The target is D,D-heptose 1,7-bisphosphate phosphatase, a bacterial enzyme. The site spans several helices, a beta strand and nearby loops, and the binder is a nanobody that meets it with all three binding loops, CDR1, CDR2 and CDR3.

Target sequence: MVIENNIKRPAVFLDRDGTIIEDRGHLSRPSQVIFFTETVSALRRLNELFDLFIVTNQSGVAKGLLTMDDVGCVNGHVVSYLAECGIRITDIYVCPHDSSDNCECIKPKPYFLKKAEKEHGIDLSRSFAIGDHPHDVAFAENAGAHGIYVLTGHGMKHRHELSKEALIAAGIEAAADIICRSAAAGR

Starting nanobody, the initial working design: QVQLQESGGGLVQAGGSLRLSCTTSGRIPAGYALSWFRQAPGEEREFVGAIYIYTGYKDYADSVKGRFTISRDNAKNTFYLQMNSLKTEDTAVYYCAAQAISGYYRASDASYWGQGTQVTVSS

Folding the sequences together gives this model.
């Protein structure tokens, strides 16, 4: 009998733009990245308890406005900066499709959550997704994880589209407060 | 600019082993994976395996899992494909590549390619 690691780990799945960095459109260069002031402190707290993932819809690729090289350079800058601050991003998931492409990976479809569960041993029932668009909340809920909506980025614009039961945070640090209190309560 | 160069291809009998090397130059961002693809005559390029620059996470195609191993020597700017228990169906041109990490390993997503090295497995 192979003793597999039956200890599944909880995770936080982070939208990139508008959640951990400012949303400035179709980012194509590292110099365009601006972290929110509270991103590092929030992610450091989360990383003590959770594996961290980035999950981002990058429709600019399908629209011919970006290349995957552009996406990789921006993501590389983000994860390198976070690493210098002691924060480890376990994996990066990118959907490069337009909503009209009928792909399987665009949020709110839970494809990347299921991939993380399979490939990284993630316990989705104890995991969270954080994002500034209603599809980020639905993304989590579609796979039995918990969605937290932030009012940074486009969050104020789309707030009215959320259910009354939605967990809403002012930004990434307030989202981390909710998540960390949930973990302390024995979840 | 980023350049990739493979070496180590050749003729080997079925059941044998071969080690491919890929030397990298230029700056490859942390958000990338270094990958191996292969192409048999009349076939499309297929994913073989990858290693993440940032974390060292390794992933393999099902057809090679357990037989092929990727490793990296950062001091030499080189990554390797150790191929064991070779089969005739492993015969192909092997390419090293670099691509943004996305959760997929499609040849169309690779930003940089080596020139390829032939591996021939005889029965």
């Amino acid at each position: 009998m192979v003793i597999e690691n039956n200890i599944k780990r909880p995770a936080v799945f982070l939208d990139r733009d508008g959640t951990i960095i400012e949303d400035r459109g179709h980012l194509s260069r590292p110099s365009q990245v601006i972290f929110f002031t509270e991103t590092v402190s929030a992610l450091r707290r989360l990383n003590e308890l959770f594996d961290l993932f980035i999950v981002t819809n990058q429709s600019g690729v399908a629209k011919g406005l970006l290349t995957m090289d552009d996406v990789g350079c921006v993501n590389g800058h983000v994860v390198s900066y976070l690493a210098e601050c002691g924060i480890r991003i376990t994996d990066i998931y990118v959907c490069p499709h337009d909503s009209s492409d009928n792909c399987e990976c665009i949020k709110p479809k839970p494809y990347f959550l299921k991939k993380a569960e399979k490939e990284h041993g993630i316990d989705l029932s104890r995991s969270f997704a954080i994002g500034d668009h209603p599809h980020d909340v639905a993304f989590a809920e579609n796979a039995g994880a918990h969605g937290i909506y932030v009012l940074t980025g486009h969050g104020m614009k789309h707030r009215h589209e959320l259910s009354k039961e939605a967990l809403i945070a002012a930004g990434i640090e307030a989202a981390a407060d909710i998540i960390c209190r949930s973990a302390a309560a024995g979840r | 600019q980023v350049q990739l160069q493979e070496s180590g291809g050749g003729l080997v009998q079925a059941g044998g082993s071969l080690r491919l090397s890929c030397t990298t130059s230029g700056r490859i961002p942390a958000g990338y994976a270094l990958s191996w693809f292969r192409q048999a005559p009349g076939e499309e390029r297929e994913f073989v395996g990858a290693i993440y620059i940032y974390t060292g996470y390794k992933d393999y195609a099902d057809s090679v899992k357990g037989r092929f191993t990727i490793s990296r020597d950062n001091a030499k700017n080189t990554f390797y494909l150790q191929m064991n228990s070779l089969k005739t169906e492993d015969t192909a041109v092997y390419y090293c590549a670099a691509q943004a990490i996305s959760g997929y390993y499609r040849a169309s997503d690779a930003s940089y390619w080596g020139q390829g090295t032939q591996v021939t497995v005889s029965s």

All structures and outcomes here are a structural model's predictions, plausible but untested by experiment.

## Variant 1: Y54L and A100Y

Q: Binder Tyr54 in CDR2 rests on target Val79, Ala83 and Ile89 and hydrogen-bonds to the Ile87 backbone, while Ala100 in CDR3 touches target Met68. What do Y54L and A100Y do together?

A: The calculation strongly disfavors them and finds no reliable binding pose. Losing the hydroxyl or crowding Met68 could be responsible.

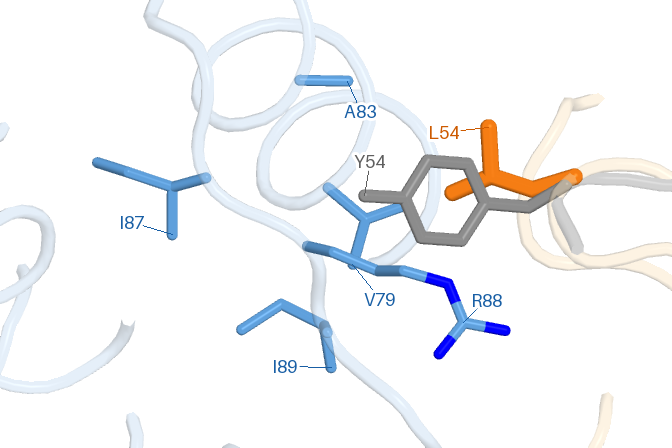
Y54L overlaid on the earlier pose, with the old side chain gray, the new one orange, and target residues including Val79, Ala83 and Ile89 blue. Each close-up shows one of several predicted models, with close polar atoms joined by dashes; some don't hold up in repeat predictions, and the text doesn't count them.

## Variant 2: Y52R

Q: In CDR2, Tyr52 touches and hydrogen-bonds to target Asp91. How does the positively charged Y52R fare?

A: It is disfavored. Arginine forms salt bridges with target Asp91 and Glu119 but approaches the positive Lys115, and CDR3 loses its backbone bond to target Val94 and its contact with Phe112. Those costs may outweigh the bridges.

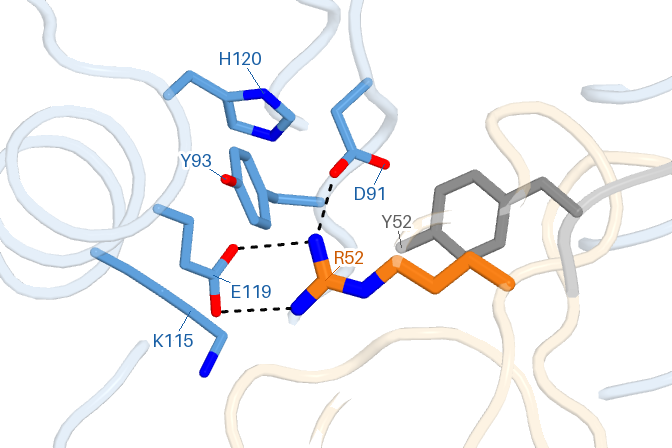
Y52R with target Asp91, Lys115 and Glu119.

## Variant 3: A30Y

Q: Ala30 in CDR1 only grazes target Gly76, Val79 and Ser80. What happens when A30Y adds a ring?

A: The calculation disfavors it. Tyrosine lies against Ser80, a small polar residue that probably offers the ring little.

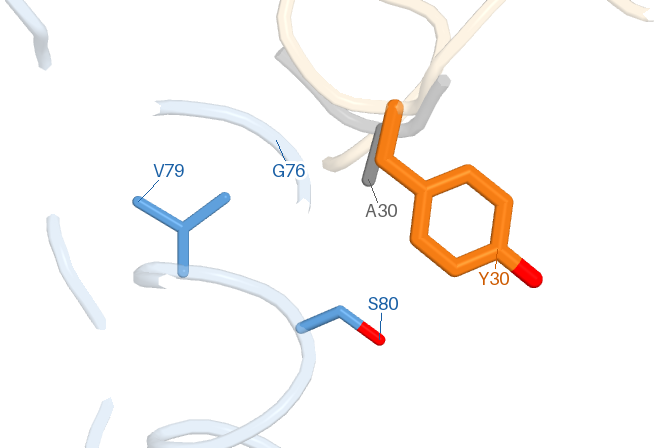
A30Y beside target Gly76, Val79 and Ser80.

## Variant 4: S102W

Q: Ser102 in CDR3 sits against target Val94, their backbones hydrogen-bonded. What does S102W do?

A: This mutation is strongly disfavored, leaving no dependable pose. With the backbones so close, tryptophan probably has no room.

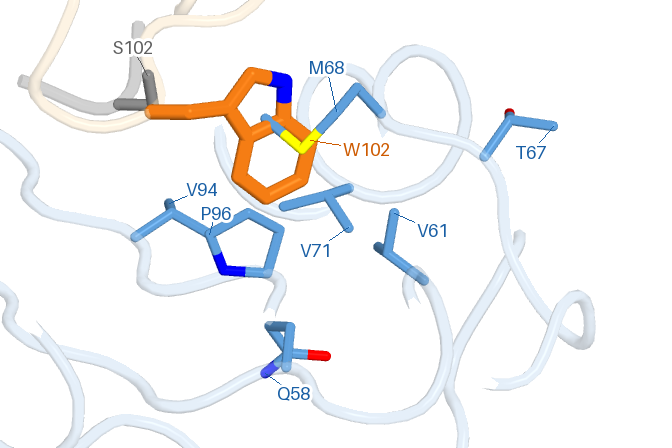
S102W overlaid on the earlier pose, near target Met68, Val94 and Pro96.

## Variant 5: Y32H

Q: Tyr32 in CDR1 contacts target Asp69 and Gly72, hydrogen-bonding to the aspartate's side chain and backbone. How does the smaller ring of Y32H compare?

A: The calculation strongly favors it, and it becomes the working design. Histidine keeps all but the backbone bond. Binder Tyr104 gains a hydrogen bond to target Glu104, and binder Tyr112 settles against Asp69. A compact ring may let the loops seat better.

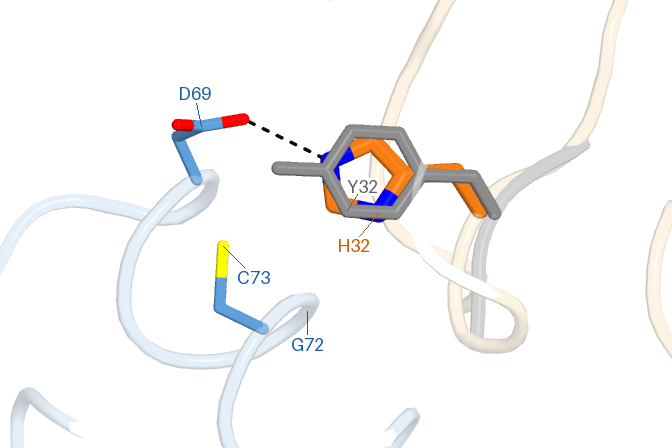
Y32H with target Asp69, Gly72 and Cys73.

## Variant 6: Y54W

Q: Binder Tyr54 still covers target Val79, Ala83 and Ile89, now bonding to the Ile89 backbone. What about enlarging it with Y54W?

A: The change is disfavored. Tryptophan touches target Val79 and Ile92 but makes no backbone bond, suggesting that bulk cannot replace the hydroxyl.

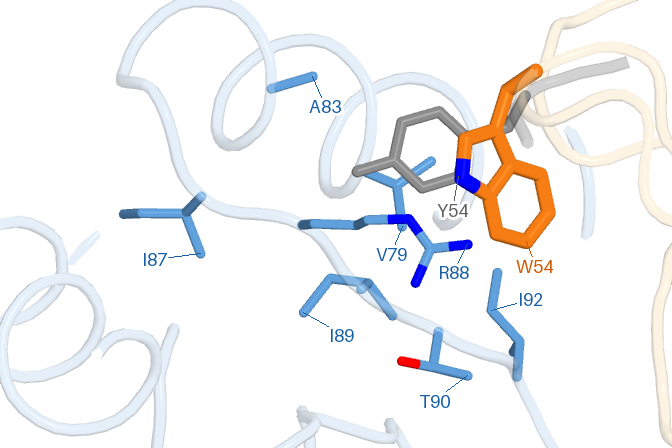
Y54W among target Val79, Ile89 and Ile92.

## Variant 7: Y112I

Q: Tyr112 in CDR3 leans on target Asp69 and hydrogen-bonds to it. Where does Y112I leave the design?

A: About level, so tyrosine stays. Isoleucine makes no lasting contact, but binder Ser111 trades packing against Asp69 for a hydrogen bond, which may compensate.

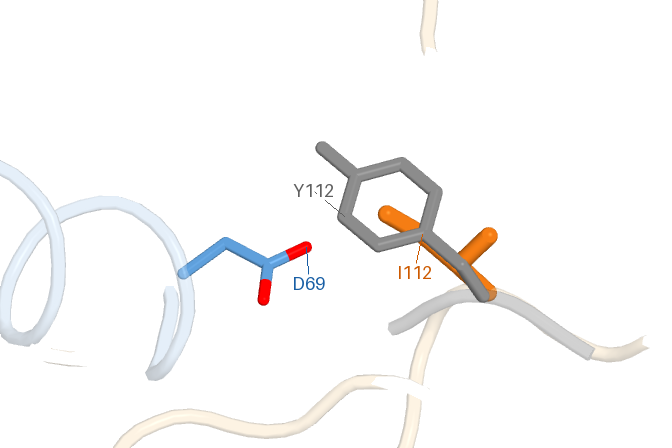
Y112I near target Asp69.

## Variant 8: Y52R and T55N

Q: Binder Tyr52 touches and bonds to target Asp91, and its CDR2 neighbor Thr55 contacts target Arg88. How do Y52R and T55N fare together?

A: The pair is favored and joins Y32H in the working design. Arg52 forms a salt bridge with Asp91, Asn55 bonds to the backbone of target Thr90, and binder Tyr54 adds bonds to the Thr90 and Asp91 backbones. This network may explain the gain, and arginine now avoids target Lys115. Since His32 was absent when Y52R was tried alone, neither mutation can take sole credit.

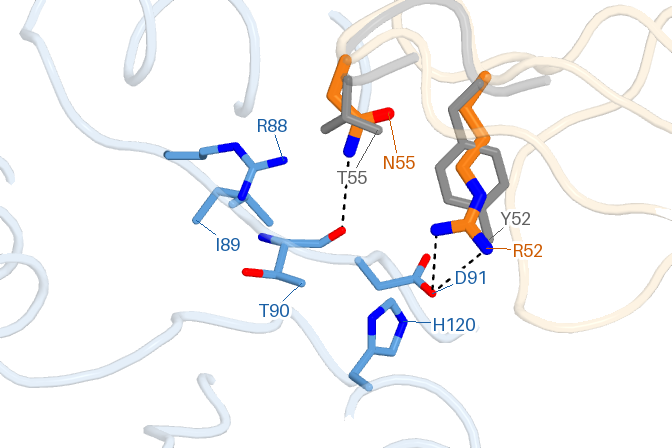
Y52R and T55N with target Arg88, Thr90 and Asp91.

## Variant 9: P29M and Y54I

Q: Pro29 in CDR1 touches target Cys73. Binder Tyr54 covers target Val79, Ile89 and Ile92 and bonds to the nearby backbone. What follows from P29M with Y54I?

A: The calculation disfavors the combination. Methionine spreads over target Cys73, Gly76 and His77. Isoleucine keeps the hydrophobic contacts but loses the backbone bonds, a plausible cost, though the two effects cannot be separated.

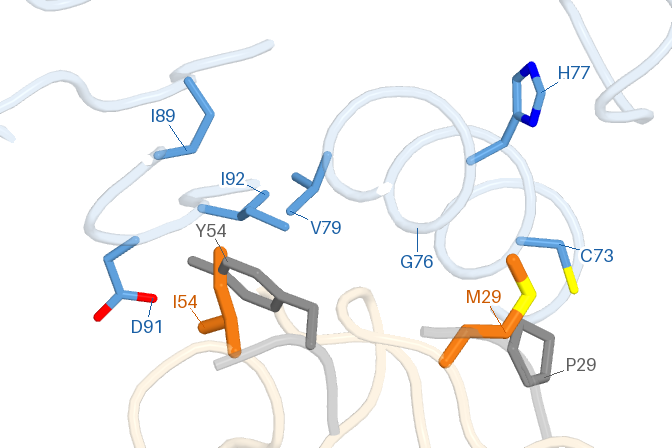
P29M and Y54I with target Cys73, His77, Val79 and Ile89.

## Variant 10: Y57T

Q: Tyr57 in CDR2 lies against target His120. What does trimming it with Y57T do?

A: The calculation has no real preference, and tyrosine stays. Threonine finds no steady partner, so the His120 contact seems to contribute little.

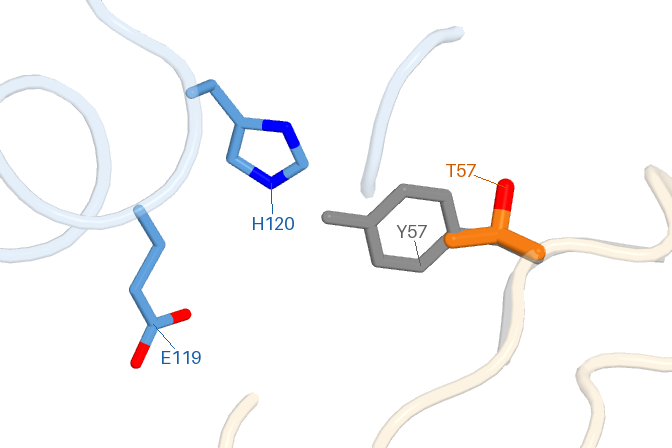
Y57T near target Glu119 and His120.

## Variant 11: G31S

Q: Gly31 in CDR1 brushes target Gly72 and Gly76. What if G31S gives it a side chain?

A: It is strongly disfavored. Serine bonds to the backbones of both glycines and touches target Asn75, but binder His32 stops packing against target Asp69. Even a small side chain may disturb how the loop sits on this helix.

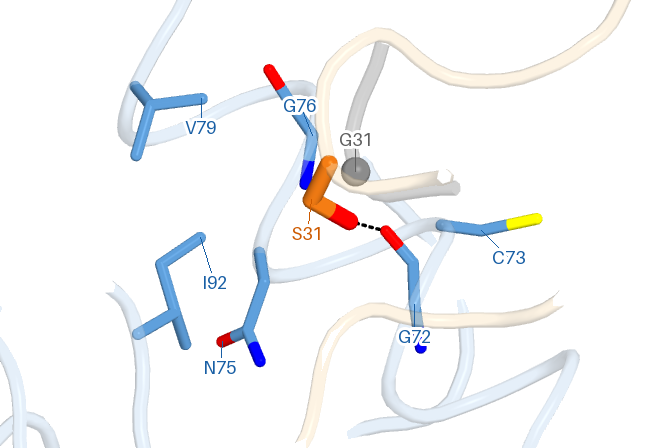
G31S beside target Gly72, Asn75 and Gly76.

## Variant 12: Y54W beside Arg52 and Asn55

Q: Binder Tyr54 now bonds to the backbones of target Ile89, Thr90 and Asp91. How does Y54W fare in this setting?

A: The calculation again disfavors it. Tryptophan touches target Val79 and Ile92, but those bonds vanish, along with binder Asn55's bond to Thr90. The network appears to depend on tyrosine.

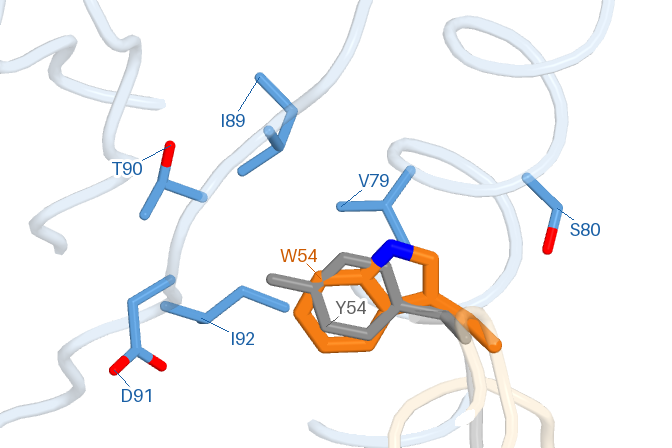
Y54W with target Val79, Thr90, Asp91 and Ile92.

## Variant 13: H32K

Q: Binder His32 hydrogen-bonds to target Asp69 and rests against it and Gly72. What does the positive charge of H32K bring?

A: This variant is disfavored. Lysine makes a salt bridge with Asp69 but loses the ring's packing, while binder Pro29 and Tyr104 also shed contacts. Shape seems to matter more than charge here.

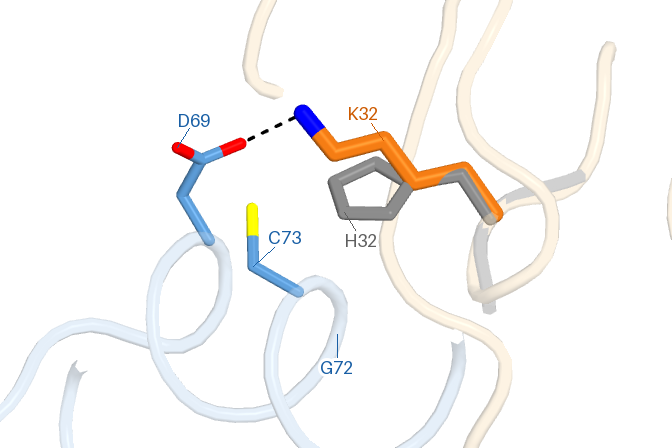
H32K with target Asp69, Gly72 and Cys73.

## Variant 14: Y104H

Q: Tyr104 in CDR3 nestles against target Cys105, Tyr111 and Phe112. How does Y104H compare?

A: It comes out roughly even and is not carried forward. Histidine keeps both aromatic neighbors and hydrogen-bonds to Tyr111, perhaps offsetting the lost Cys105 contact.

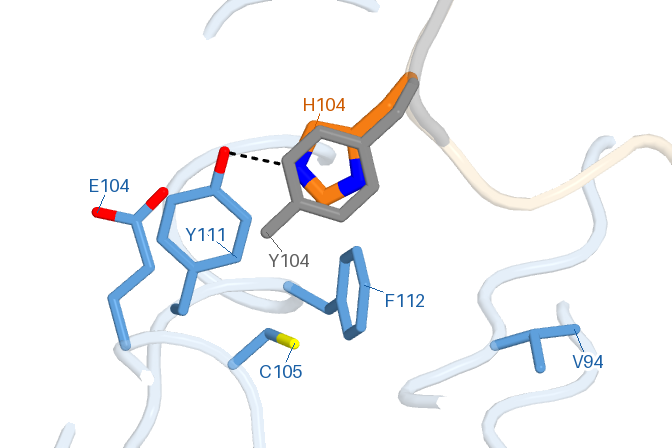
Y104H among target Cys105, Tyr111 and Phe112.

## Variant 15: G103D

Q: The backbone of Gly103 in CDR3 hydrogen-bonds to target Lys115. What happens when G103D adds a negative charge?

A: The calculation strongly disfavors it. Aspartate pairs with Lys115 and bonds to target Tyr111, but the pose shifts, and binder Tyr54 loses its hold on target Thr90, Asp91 and Ile92. The local gain apparently comes at CDR2's expense.

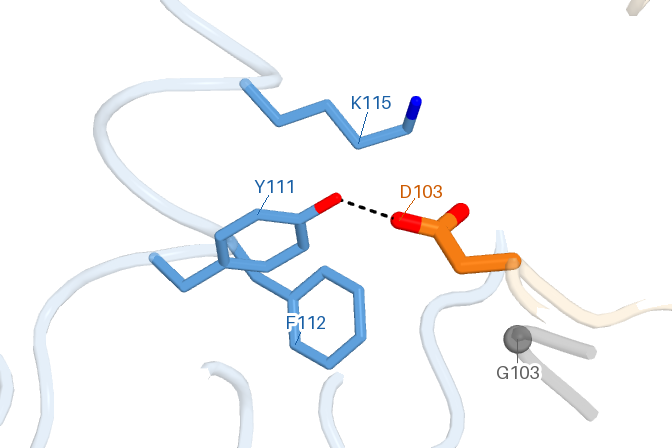
G103D with target Tyr111, Phe112 and Lys115, the old binder overlaid on the new pose.

## Variant 16: G31Q and Y104I

Q: Binder Gly31 skims target Gly72 and Gly76, while binder Tyr104 contacts target Cys105, Tyr111 and Phe112. What do G31Q and Y104I do together?

A: They are strongly disfavored. Glutamine presses on target Gly76 and Val79, and isoleucine swaps target Tyr111 for Pro96. A salt bridge appears between binder Asp59 and target Lys115, but CDR1 loses contacts, including His32's bond to target Asp69. The resemblance to G31S suggests crowding, though Y104I may contribute.

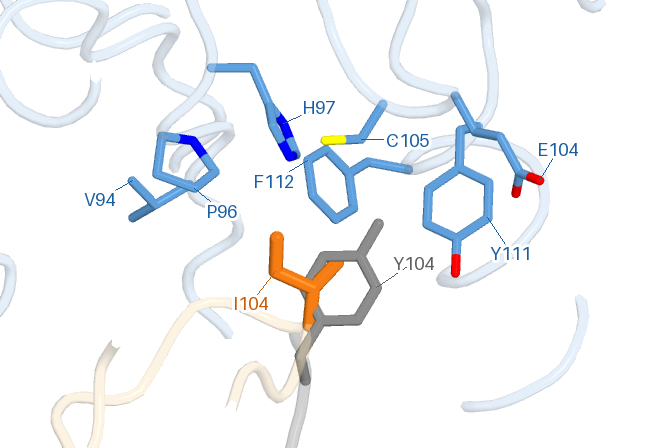
Y104I with target Pro96, Cys105, Tyr111 and Phe112.

## What this target wants

The best design is variant 8, carrying Y32H, Y52R and T55N. The calculation strongly favors it over the start and predicts its interface with confidence.

Final sequence: QVQLQESGGGLVQAGGSLRLSCTTSGRIPAGHALSWFRQAPGEEREFVGAIRIYNGYKDYADSVKGRFTISRDNAKNTFYLQMNSLKTEDTAVYYCAAQAISGYYRASDASYWGQGTQVTVSS

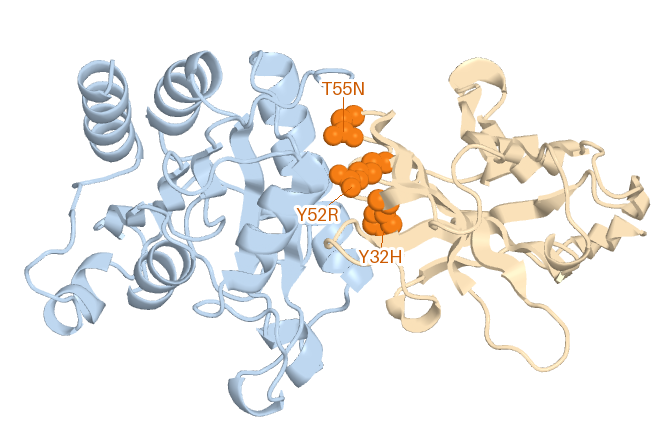
The final complex, with the target pale blue, the binder pale orange, and the Y32H, Y52R and T55N side chains as orange spheres.

In CDR1, the predictions favor a close fit to the target helix, with glycine at 31 and a compact, hydrogen-bonding histidine at 32 facing target Asp69. In CDR2, they favor tyrosine at 54, which combines hydrophobic packing with bonds to the target backbone, flanked by Arg52 and Asn55 as a pair.

In CDR3, they favor keeping Ser102 and Gly103 small, with their backbones bonded to target Val94 and Lys115. Tyrosine or histidine at binder position 104 suits target Tyr111 and Phe112, while binder positions 57 and 112 each tolerate losing their ring.

The predictions argue against extra bulk at binder positions 30, 31 and 102, and against salt bridges that cost existing packing or backbone hydrogen bonds.